# Fitting a minibinder to a helical face of a Halorubrum transposase

A protein surface that mixes aromatic rings with charged side chains poses an awkward problem. A binder has to cover the greasy parts closely, yet any polar group it shields from water needs a new partner. The site here, on a DDE-type integrase/transposase/recombinase from Halorubrum, is such a surface.

Target sequence: MAEIVRFRMESAYLNTRLHGQKFWLYGAVDPQTNEILHVSLYPTVNKQTTRWFLTELHWRYQLDNVEFLVDDADYLGLVLAEDGYRFQIIRHGNRNAIERVFWGIERRTSSFANSFSNVALETAQNWLEAFAVYHNSRQT

The starting binder has 67 residues and meets the target through its first and third helices: MSIFIEIIKYMIKAFEYLKKNGVSKKKLTKILKKFKKRLEKINGTSPSPSVAAVVIYVIELMLDDLD

Here is the predicted structure of the unmutated complex.
């Protein structure tokens, strides 16, 4: 029997603007370990940005035995269903591991001494990758 | 994998090593602030995004966690 691996996937609006523009975070977290599997910035959220994020996950992980846990944002569930992934829509209270990750990103990007809002998008994405490495090092 | 990620992993490993070997929070804070200041001088002479900028932000994460 193949073992099912669960990925918690969500998107969230980022209040910190980059060059006056609004961006959205996509993230995937392992709900057993609380490790960040991947996090990325996108200029919007829709079916296409969801497919781009899943493509980025495919680059990093085997998804054949993955069941996605998502909130009720329709673009998440619709893409997962259309593209043949296993998934559940999960209702959780205010104590969601991936929401804590997003909050941590938001709090820190708003408080950085070297104004984060003025960095290139590539630098912001590179920092999110570094944040994930740091976050994961603390989960043991 | 990007070169800056390897640098970040190395920094995290060194930071954890110092903590594991009993270096105090106060001493760690002092080390990180000195390193940040040196990197800010390098970054301040170039306005463009750089590895130094990302490393400075990671140091700020570490300082926040020590606080």
């Amino acid at each position: 029997m193949a073992e099912i691996v669960r990925f918690r996937m969500e998107s969230a609006y980022l209040n910190t603007r980059l060059h006056g523009q609004k961006f959205w975070l996509y993230g995937a977290v392992d709900p057993q370990t609380n490790e960040i599997l991947h996090v990325s910035l996108y200029p919007t959220v829709n079916k296409q940005t969801t497919r781009w994020f899943l493509t980025e996950l495919h680059w990093r992980y085997q998804l054949d035995n993955v069941e996605f846990l998502v909130d009720d944002a329709d673009y998440l569930g619709l893409v997962l269903a259309e593209d043949g992934y296993r998934f559940q829509i999960i209702r959780h209270g205010n104590r969601n591991a991936i929401e804590r990750v997003f909050w941590g990103i938001e709090r820190r990007t708003s408080s950085f001494a070297n104004s984060f809002s003025n960095v290139a998008l590539e630098t912001a994405q590179n920092w999110l990758e570094a944040f994930a490495v740091y976050h994961n090092s603390r989960q043991t | 994998m990007s070169i800056f990620i390897e640098i970040i992993k190395y920094m995290i490993k060194a930071f954890e090593y110092l903590k594991k070997n009993g270096v105090s929070k106060k001493k760690l804070t002092k080390i990180l602030k000195k390193f940040k200041k040196r990197l800010e001088k390098i970054n301040g002479t170039s306005p463009s995004p750089s590895v130094a900028a990302v490393v400075i932000y990671v140091i700020e994460l570490m300082l926040d966690d020590l606080d």

All structures and outcomes below come from computer prediction, and real binding may differ.

At the start, binder helix 1 lies along the target's Asn126, Ala130 and Val133. Helix 3 crosses the target's aromatic Phe112, Trp127, Phe131 and Tyr134 and ends beside its Arg108 and Arg138. Each candidate is compared with the parent sequence, meaning the best design so far.

## Helix 3 and the aromatic patch

What happens when the binder takes Ile5Lys + Lys36Glu + Tyr57Ile? The combination is expected to reduce affinity. Tyr57, on helix 3, lies against the target's Phe112, Asn114, Phe116, Val119 and Trp127 and hydrogen bonds to the Asn114 backbone. Isoleucine cannot make that bond and, as the binder shifts, meets target Asn126, Trp127 and Ala130. On helix 1, Lys5 keeps target Val133 but loses Glu129 and Ala130, while position 36 on helix 2 is peripheral either way.

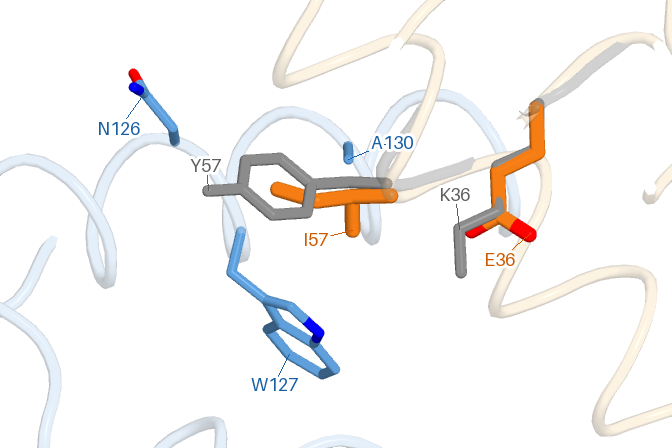
Tyr57Ile and Lys36Glu with target Asn126, Trp127 and Ala130, the old binder overlaid on the new pose, with old side chains gray, new ones orange and target residues blue. Here and below, any dashes link polar atoms that lie close in one sampled model; the description keeps to bonds found in a majority of the models.

How does Leu61Ile + Asp65Val fare toward the end of helix 3? A large drop in affinity is expected. In the parent sequence, Leu61 touches target Arg108, Trp127, Phe131 and Tyr134, while Asp65 hydrogen bonds to Tyr134 and forms a salt bridge with Arg138. The candidate cannot be placed reliably on the target. Valine can make neither polar interaction, which is one plausible cause.

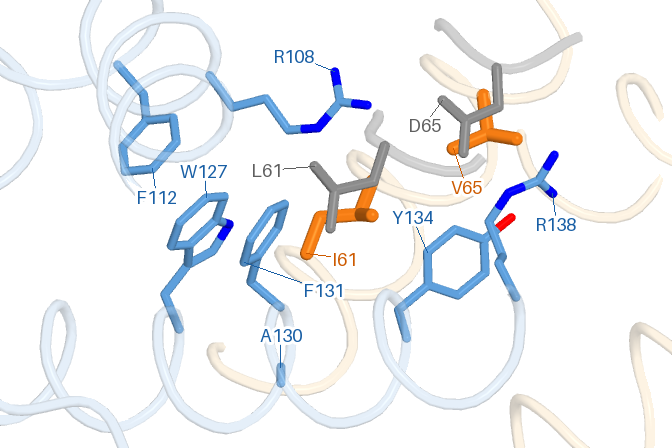
Leu61Ile and Asp65Val with target residues including Arg108, Tyr134 and Arg138.

What about Pro49His + Leu61Arg? This pair is expected to reduce affinity sharply. No dependable binding arrangement emerges, so only the old contacts offer clues. Arginine would bring a positive charge among the target's rings and near its Arg108, and replacing Pro49, at the start of helix 3, may disturb a contact with target Ala120.

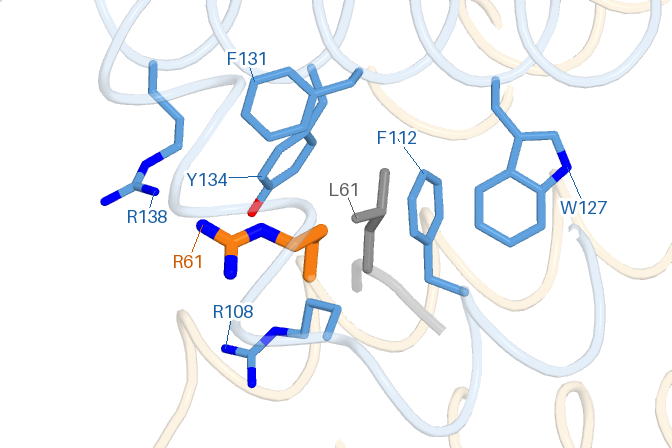
Leu61Arg with target residues including Arg108, Trp127, Phe131 and Tyr134.

Does Pro49Ile + Tyr57Phe + Leu61Tyr suit the patch? It is expected to reduce affinity. Phe57 still rests against target Phe112, Phe116 and Trp127, but lacks the hydroxyl and loses the backbone hydrogen bond. Tyr61 gives up target Trp127, and Ile49 makes no lasting contact. Any of these losses could contribute.

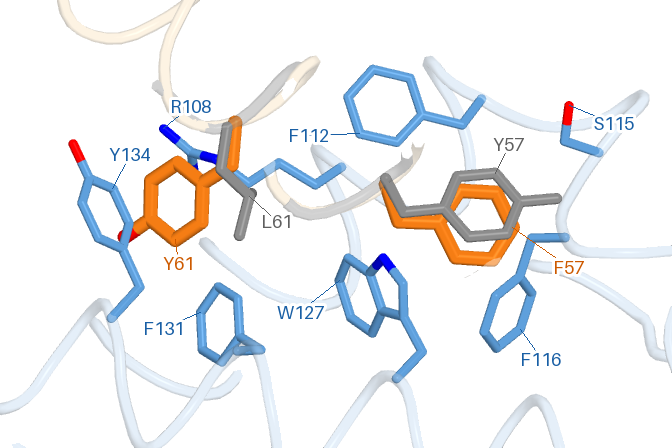
Tyr57Phe and Leu61Tyr among target Arg108, Phe112, Phe116, Trp127, Phe131 and Tyr134.

What does Glu40Gln + Tyr57His do? Affinity is expected to fall. Of tyrosine's target partners, the smaller histidine ring keeps only Trp127, and the binder's Leu61 loses touch with that same residue. Position 40 on helix 2 only grazes the target to begin with, so position 57 is the likelier cause.

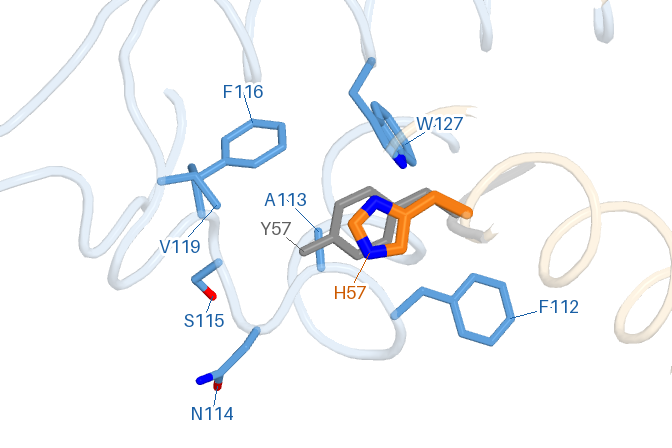
Tyr57His beside target Phe112, Asn114, Phe116, Val119 and Trp127.

Where does Phe4His + Val58Met lead? These substitutions are expected to enhance affinity, and both enter the parent sequence. Val58, on helix 3, scarcely reaches the target, whereas the longer, flexible methionine settles against its Trp127, Ala130, Phe131 and Tyr134. On helix 1, His4 preserves the contact with target Asn126 and adds a hydrogen bond to its backbone. The binder's Ser50 also gains a bond to target Thr123. Fuller packing and the new polar links may both help.

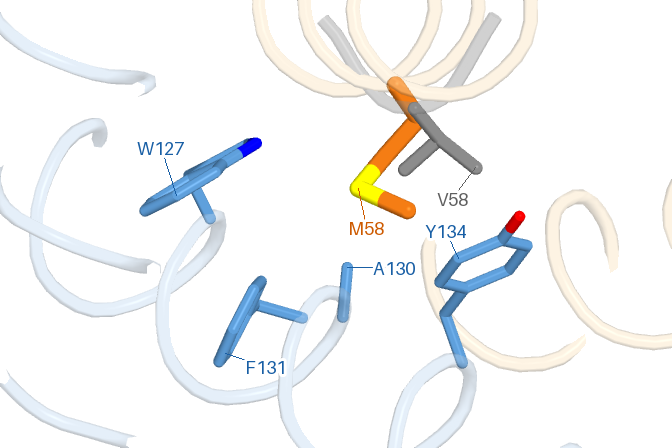
Val58Met with target Trp127, Ala130, Phe131 and Tyr134.

How does the new parent sequence respond to Tyr57Leu + Asp65Tyr? Its expected affinity drops steeply. Leu57 keeps hydrophobic contact with the target's rings but forfeits hydrogen bonds to the backbone of its Asn114 and Ser115. Tyr65 lies against target Tyr134 and Arg138, without aspartate's bond to Tyr134 or its salt bridge, which in this parent goes to Arg108. Packing alone seems a poor replacement for that charge.

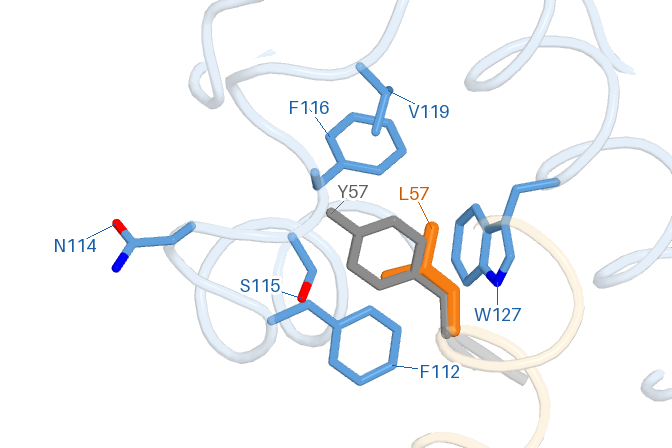
Tyr57Leu near target Phe112, Asn114, Ser115, Phe116 and Trp127.

And the larger rings of Ile5Tyr + Tyr57Trp? They are expected to reduce affinity greatly. Trp57 spreads across target Phe112, Phe116, Val119, Thr123 and Trp127, but the backbone hydrogen bonds disappear. Tyr5 loses target Ala130, and the binder's His4, Ser50 and Met58 each give up an interaction, suggesting that the added bulk disturbs the wider fit.

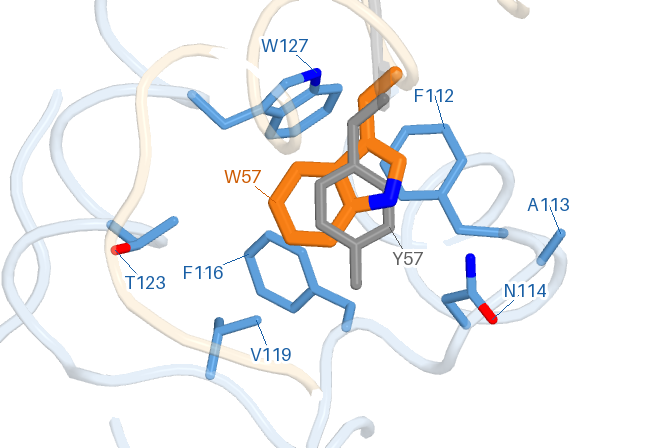
Tyr57Trp with target Phe112, Phe116, Val119, Thr123 and Trp127.

## Around the target's Trp127 and Phe112

What comes of Val54Ile + Tyr57Ser? Expected affinity is about the same, and the parent sequence stays. Serine surrenders most of tyrosine's reach but still touches target Phe112 and now hydrogen bonds to Trp127, whose ring NH is a donor. Ile54, a turn earlier on helix 3, meets target Asn126 and Trp127 just as valine does. A large ring at position 57 appears dispensable here.

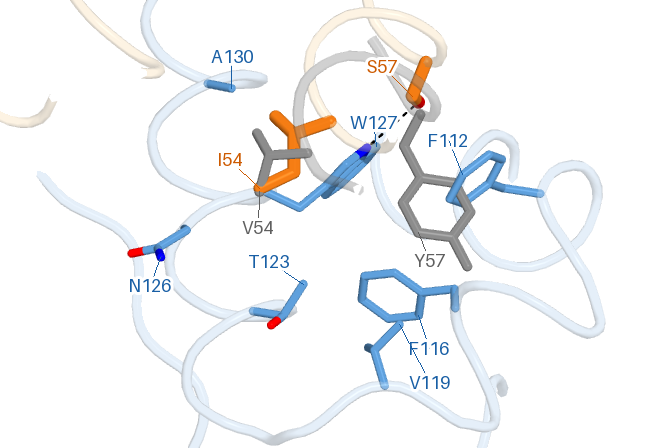
Tyr57Ser and Val54Ile near target Phe112, Asn126 and Trp127.

How does Ile12Leu + Val54Ile + Tyr57Asn compare? It is expected to enhance affinity, and all three substitutions carry forward. Asparagine's amide can both donate and accept hydrogen bonds, and Asn57 links to target Ser111 and Trp127 while touching Phe112. The binder's Ile54 and Ala53 now reach Phe112 too. On helix 1, Leu12 keeps target Val133 and trades Tyr134 for Ser137. The amide's fit is an attractive explanation, though its effect is not separated from the other changes.

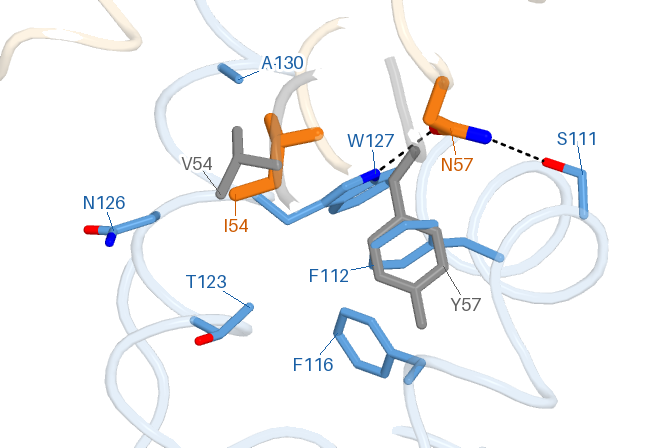
Tyr57Asn and Val54Ile with target Ser111, Phe112, Asn126 and Trp127.

What follows from Asn57Thr + Met62Trp? Much weaker binding is expected. Threonine retains the bond to target Trp127 but loses Ser111 and Phe112. Trp62, on helix 3, touches target Tyr134 as methionine does, so its bulk brings no new partner. The binder's Lys19 also comes close to target Arg138, a potentially repulsive pairing.

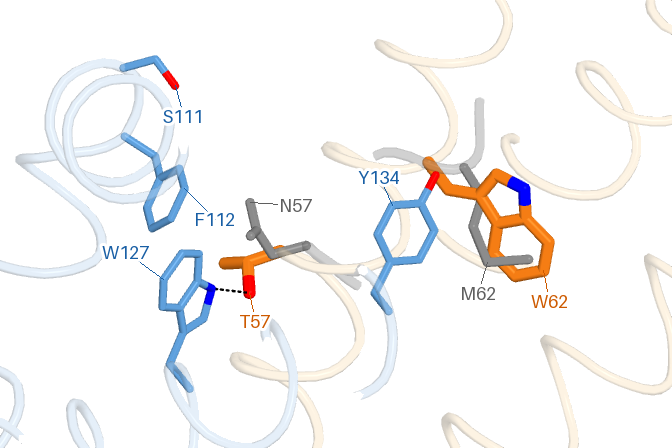
Asn57Thr and Met62Trp with target Ser111, Phe112, Trp127 and Tyr134.

What is the effect of Leu12Trp + Asn57Met? The pair is expected to reduce affinity severely, and the binder's placement becomes uncertain. Methionine cannot reproduce asparagine's bonds to target Ser111 and Trp127, and tryptophan may be too large for leucine's place beside target Val133. Without a reliable structure, both remain conjecture.

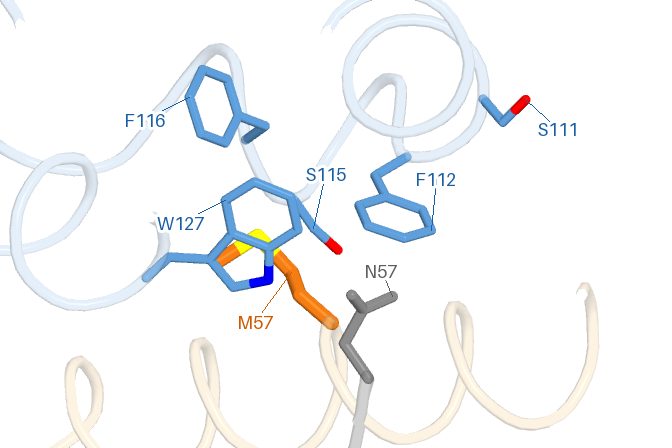
Asn57Met with target Ser111, Phe112, Ser115, Phe116 and Trp127.

What does Ser2Pro + Ile31Val + Leu61Ile bring? Affinity is expected to rise, making this the parent sequence. Neither position 2, in the opening loop, nor position 31, on helix 2, has a steady target contact before or after. Ile61 keeps target Arg108 and Tyr134 but loses Phe131, while the binder's Asp64 gains packing against Arg108. These contacts do not readily explain the gain. Still, isoleucine's acceptance here points toward Asp65Val as the trouble in the earlier Leu61Ile + Asp65Val candidate.

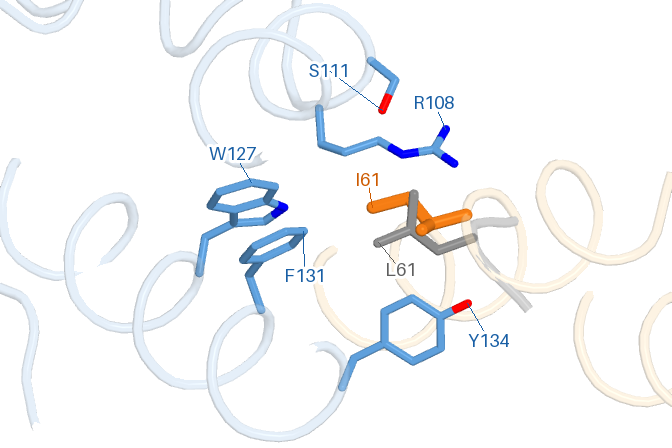
Leu61Ile among target Arg108, Ser111, Trp127, Phe131 and Tyr134.

## The polar edges and the core between them

Does Ser50Glu + Asn57Ser shift the balance? Expected affinity is essentially unchanged, so neither is kept. Early in helix 3, Ser50 only brushes target Thr123, whereas the longer glutamate hydrogen bonds to Thr123 and Asn126. Ser57 holds target Phe112 and Trp127 but loses the bonds to Ser111. The gain and loss may cancel.

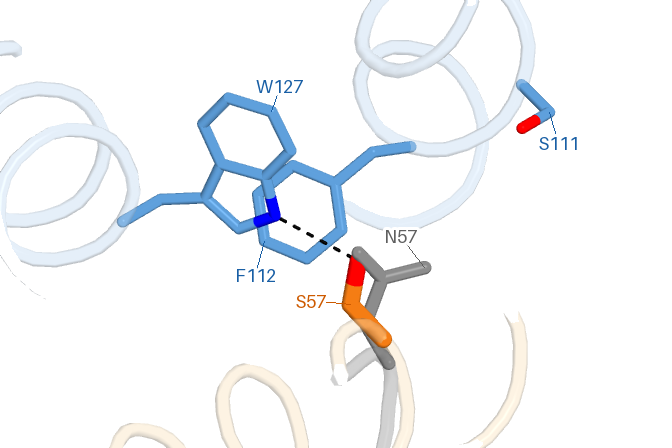
Asn57Ser beside target Ser111, Phe112 and Trp127.

How does helix 3 take Met62Tyr + Asp65Leu? A major loss of affinity is expected. In the parent sequence, Met62 rests on target Tyr134, and Asp65 bonds to that tyrosine while pairing with target Arg108 and Arg138. The candidate has no trustworthy bound structure. Removing the negative charge is a likely factor, although a rigid ring at position 62 could also interfere.

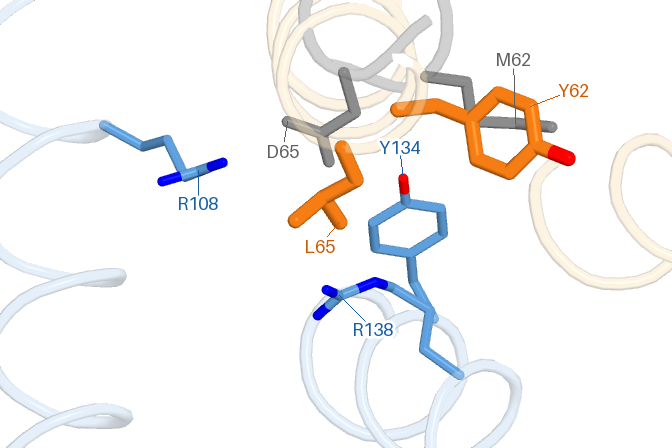
Asp65Leu and Met62Tyr with target Arg108, Tyr134 and Arg138.

What if the candidate is Asn43Lys + Ser50Glu + Asn57Ser? Affinity is expected to stay roughly level, and the parent sequence stands. Position 43, on helix 2, makes no persistent contact with either side chain. Glu50 bonds to target Thr123, though not to Asn126 this time, and Ser57 again keeps target Trp127 while letting go of Ser111.

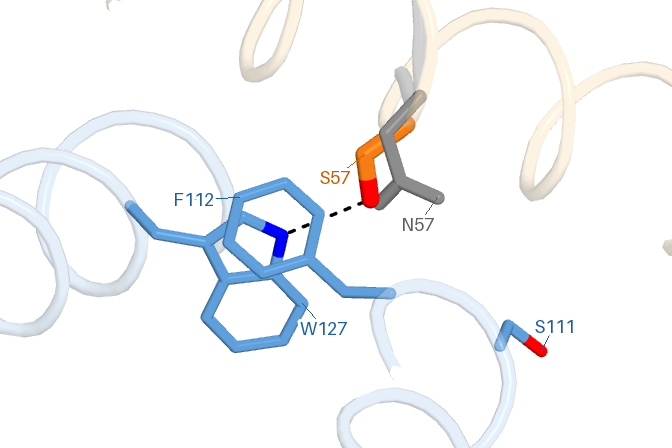
Asn57Ser in this candidate, with target Ser111, Phe112 and Trp127.

How about Ser50His + Asp65Trp? Together they are expected to reduce affinity substantially. His50 leans on target Thr123, and Trp65 on target Arg138, but the salt bridges and the hydrogen bond to target Tyr134 vanish. This fits the idea that the arginine-rich edge prefers a carboxylate to a large neutral surface.

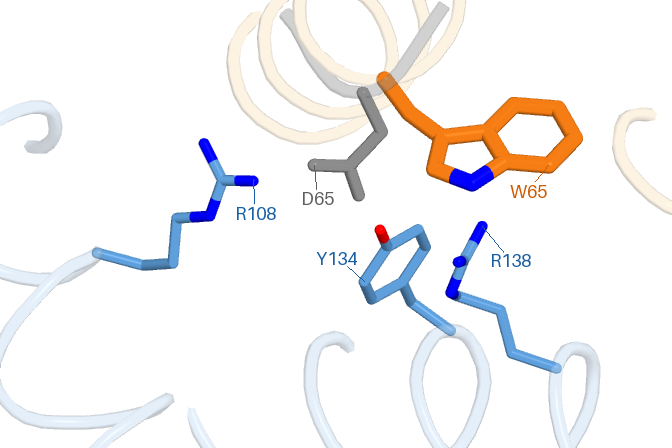
Asp65Trp with target Arg108, Tyr134 and Arg138.

What results from Leu12Glu + Ile54Met + Met58Ile? Expected affinity falls a long way. Glu12 gains a hydrogen bond to target Ser137 but leaves Val133 and puts a charge on a largely nonpolar surface. Met54 keeps isoleucine's partners and adds target Thr123. The shorter, branched Ile58 touches target Ala130 and Tyr134 but loses Trp127 and Phe131. Positions 12 and 58 look the likelier causes.

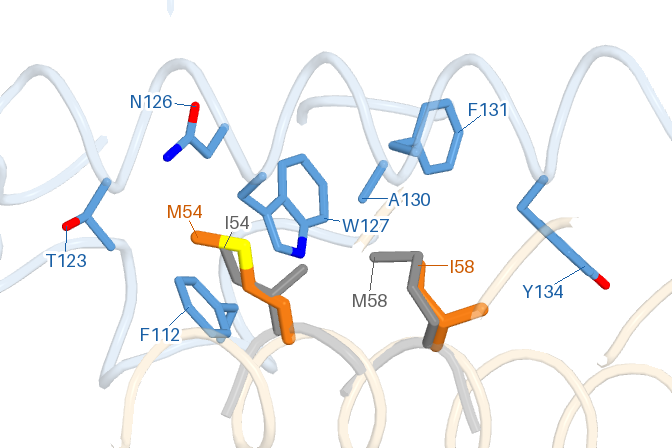
Ile54Met and Met58Ile with target Phe112, Thr123, Trp127, Ala130, Phe131 and Tyr134.

## The interface as a whole

The best design carries Ser2Pro + Phe4His + Ile12Leu + Ile31Val + Val54Ile + Tyr57Asn + Val58Met + Leu61Ile. Its interface is predicted with confidence, and the substitutions together are expected to enhance affinity greatly over the start.

Final sequence: MPIHIEIIKYMLKAFEYLKKNGVSKKKLTKVLKKFKKRLEKINGTSPSPSVAAIVINMIEIMLDDLD

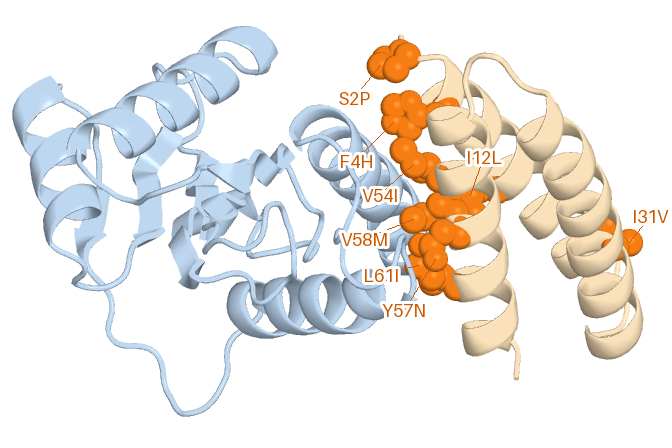
The final complex, with the target pale blue, the binder pale orange and side chains that differ from the start shown as orange spheres.

The predictions favor a binder that covers the target's rings with nonaromatic hydrophobic side chains: Ile54 against Phe112 and Trp127, Met58 reaching Trp127, Ala130 and Phe131, and Ile61 and Met62 beside Tyr134. On helix 1, Ile5, Ile8 and Leu12 gather around target Val133, while His4 bonds to the backbone of target Asn126.

They also favor well-placed polar groups. At binder position 57, asparagine engages target Ser111 and Trp127, and serine holds level in the combinations tried. Binder Asp64 and Asp65 answer the target's arginines, and every candidate that replaces Asp65 is predicted to bind far more weakly.

Because substitutions always come in groups, these preferences are inferences. Within that limit, the predictions argue against removing the charge at binder position 65, adding charge at 12 or 61, shortening Met58, placing bulky rings at 5, 12 or 62, and making position 57 purely hydrophobic.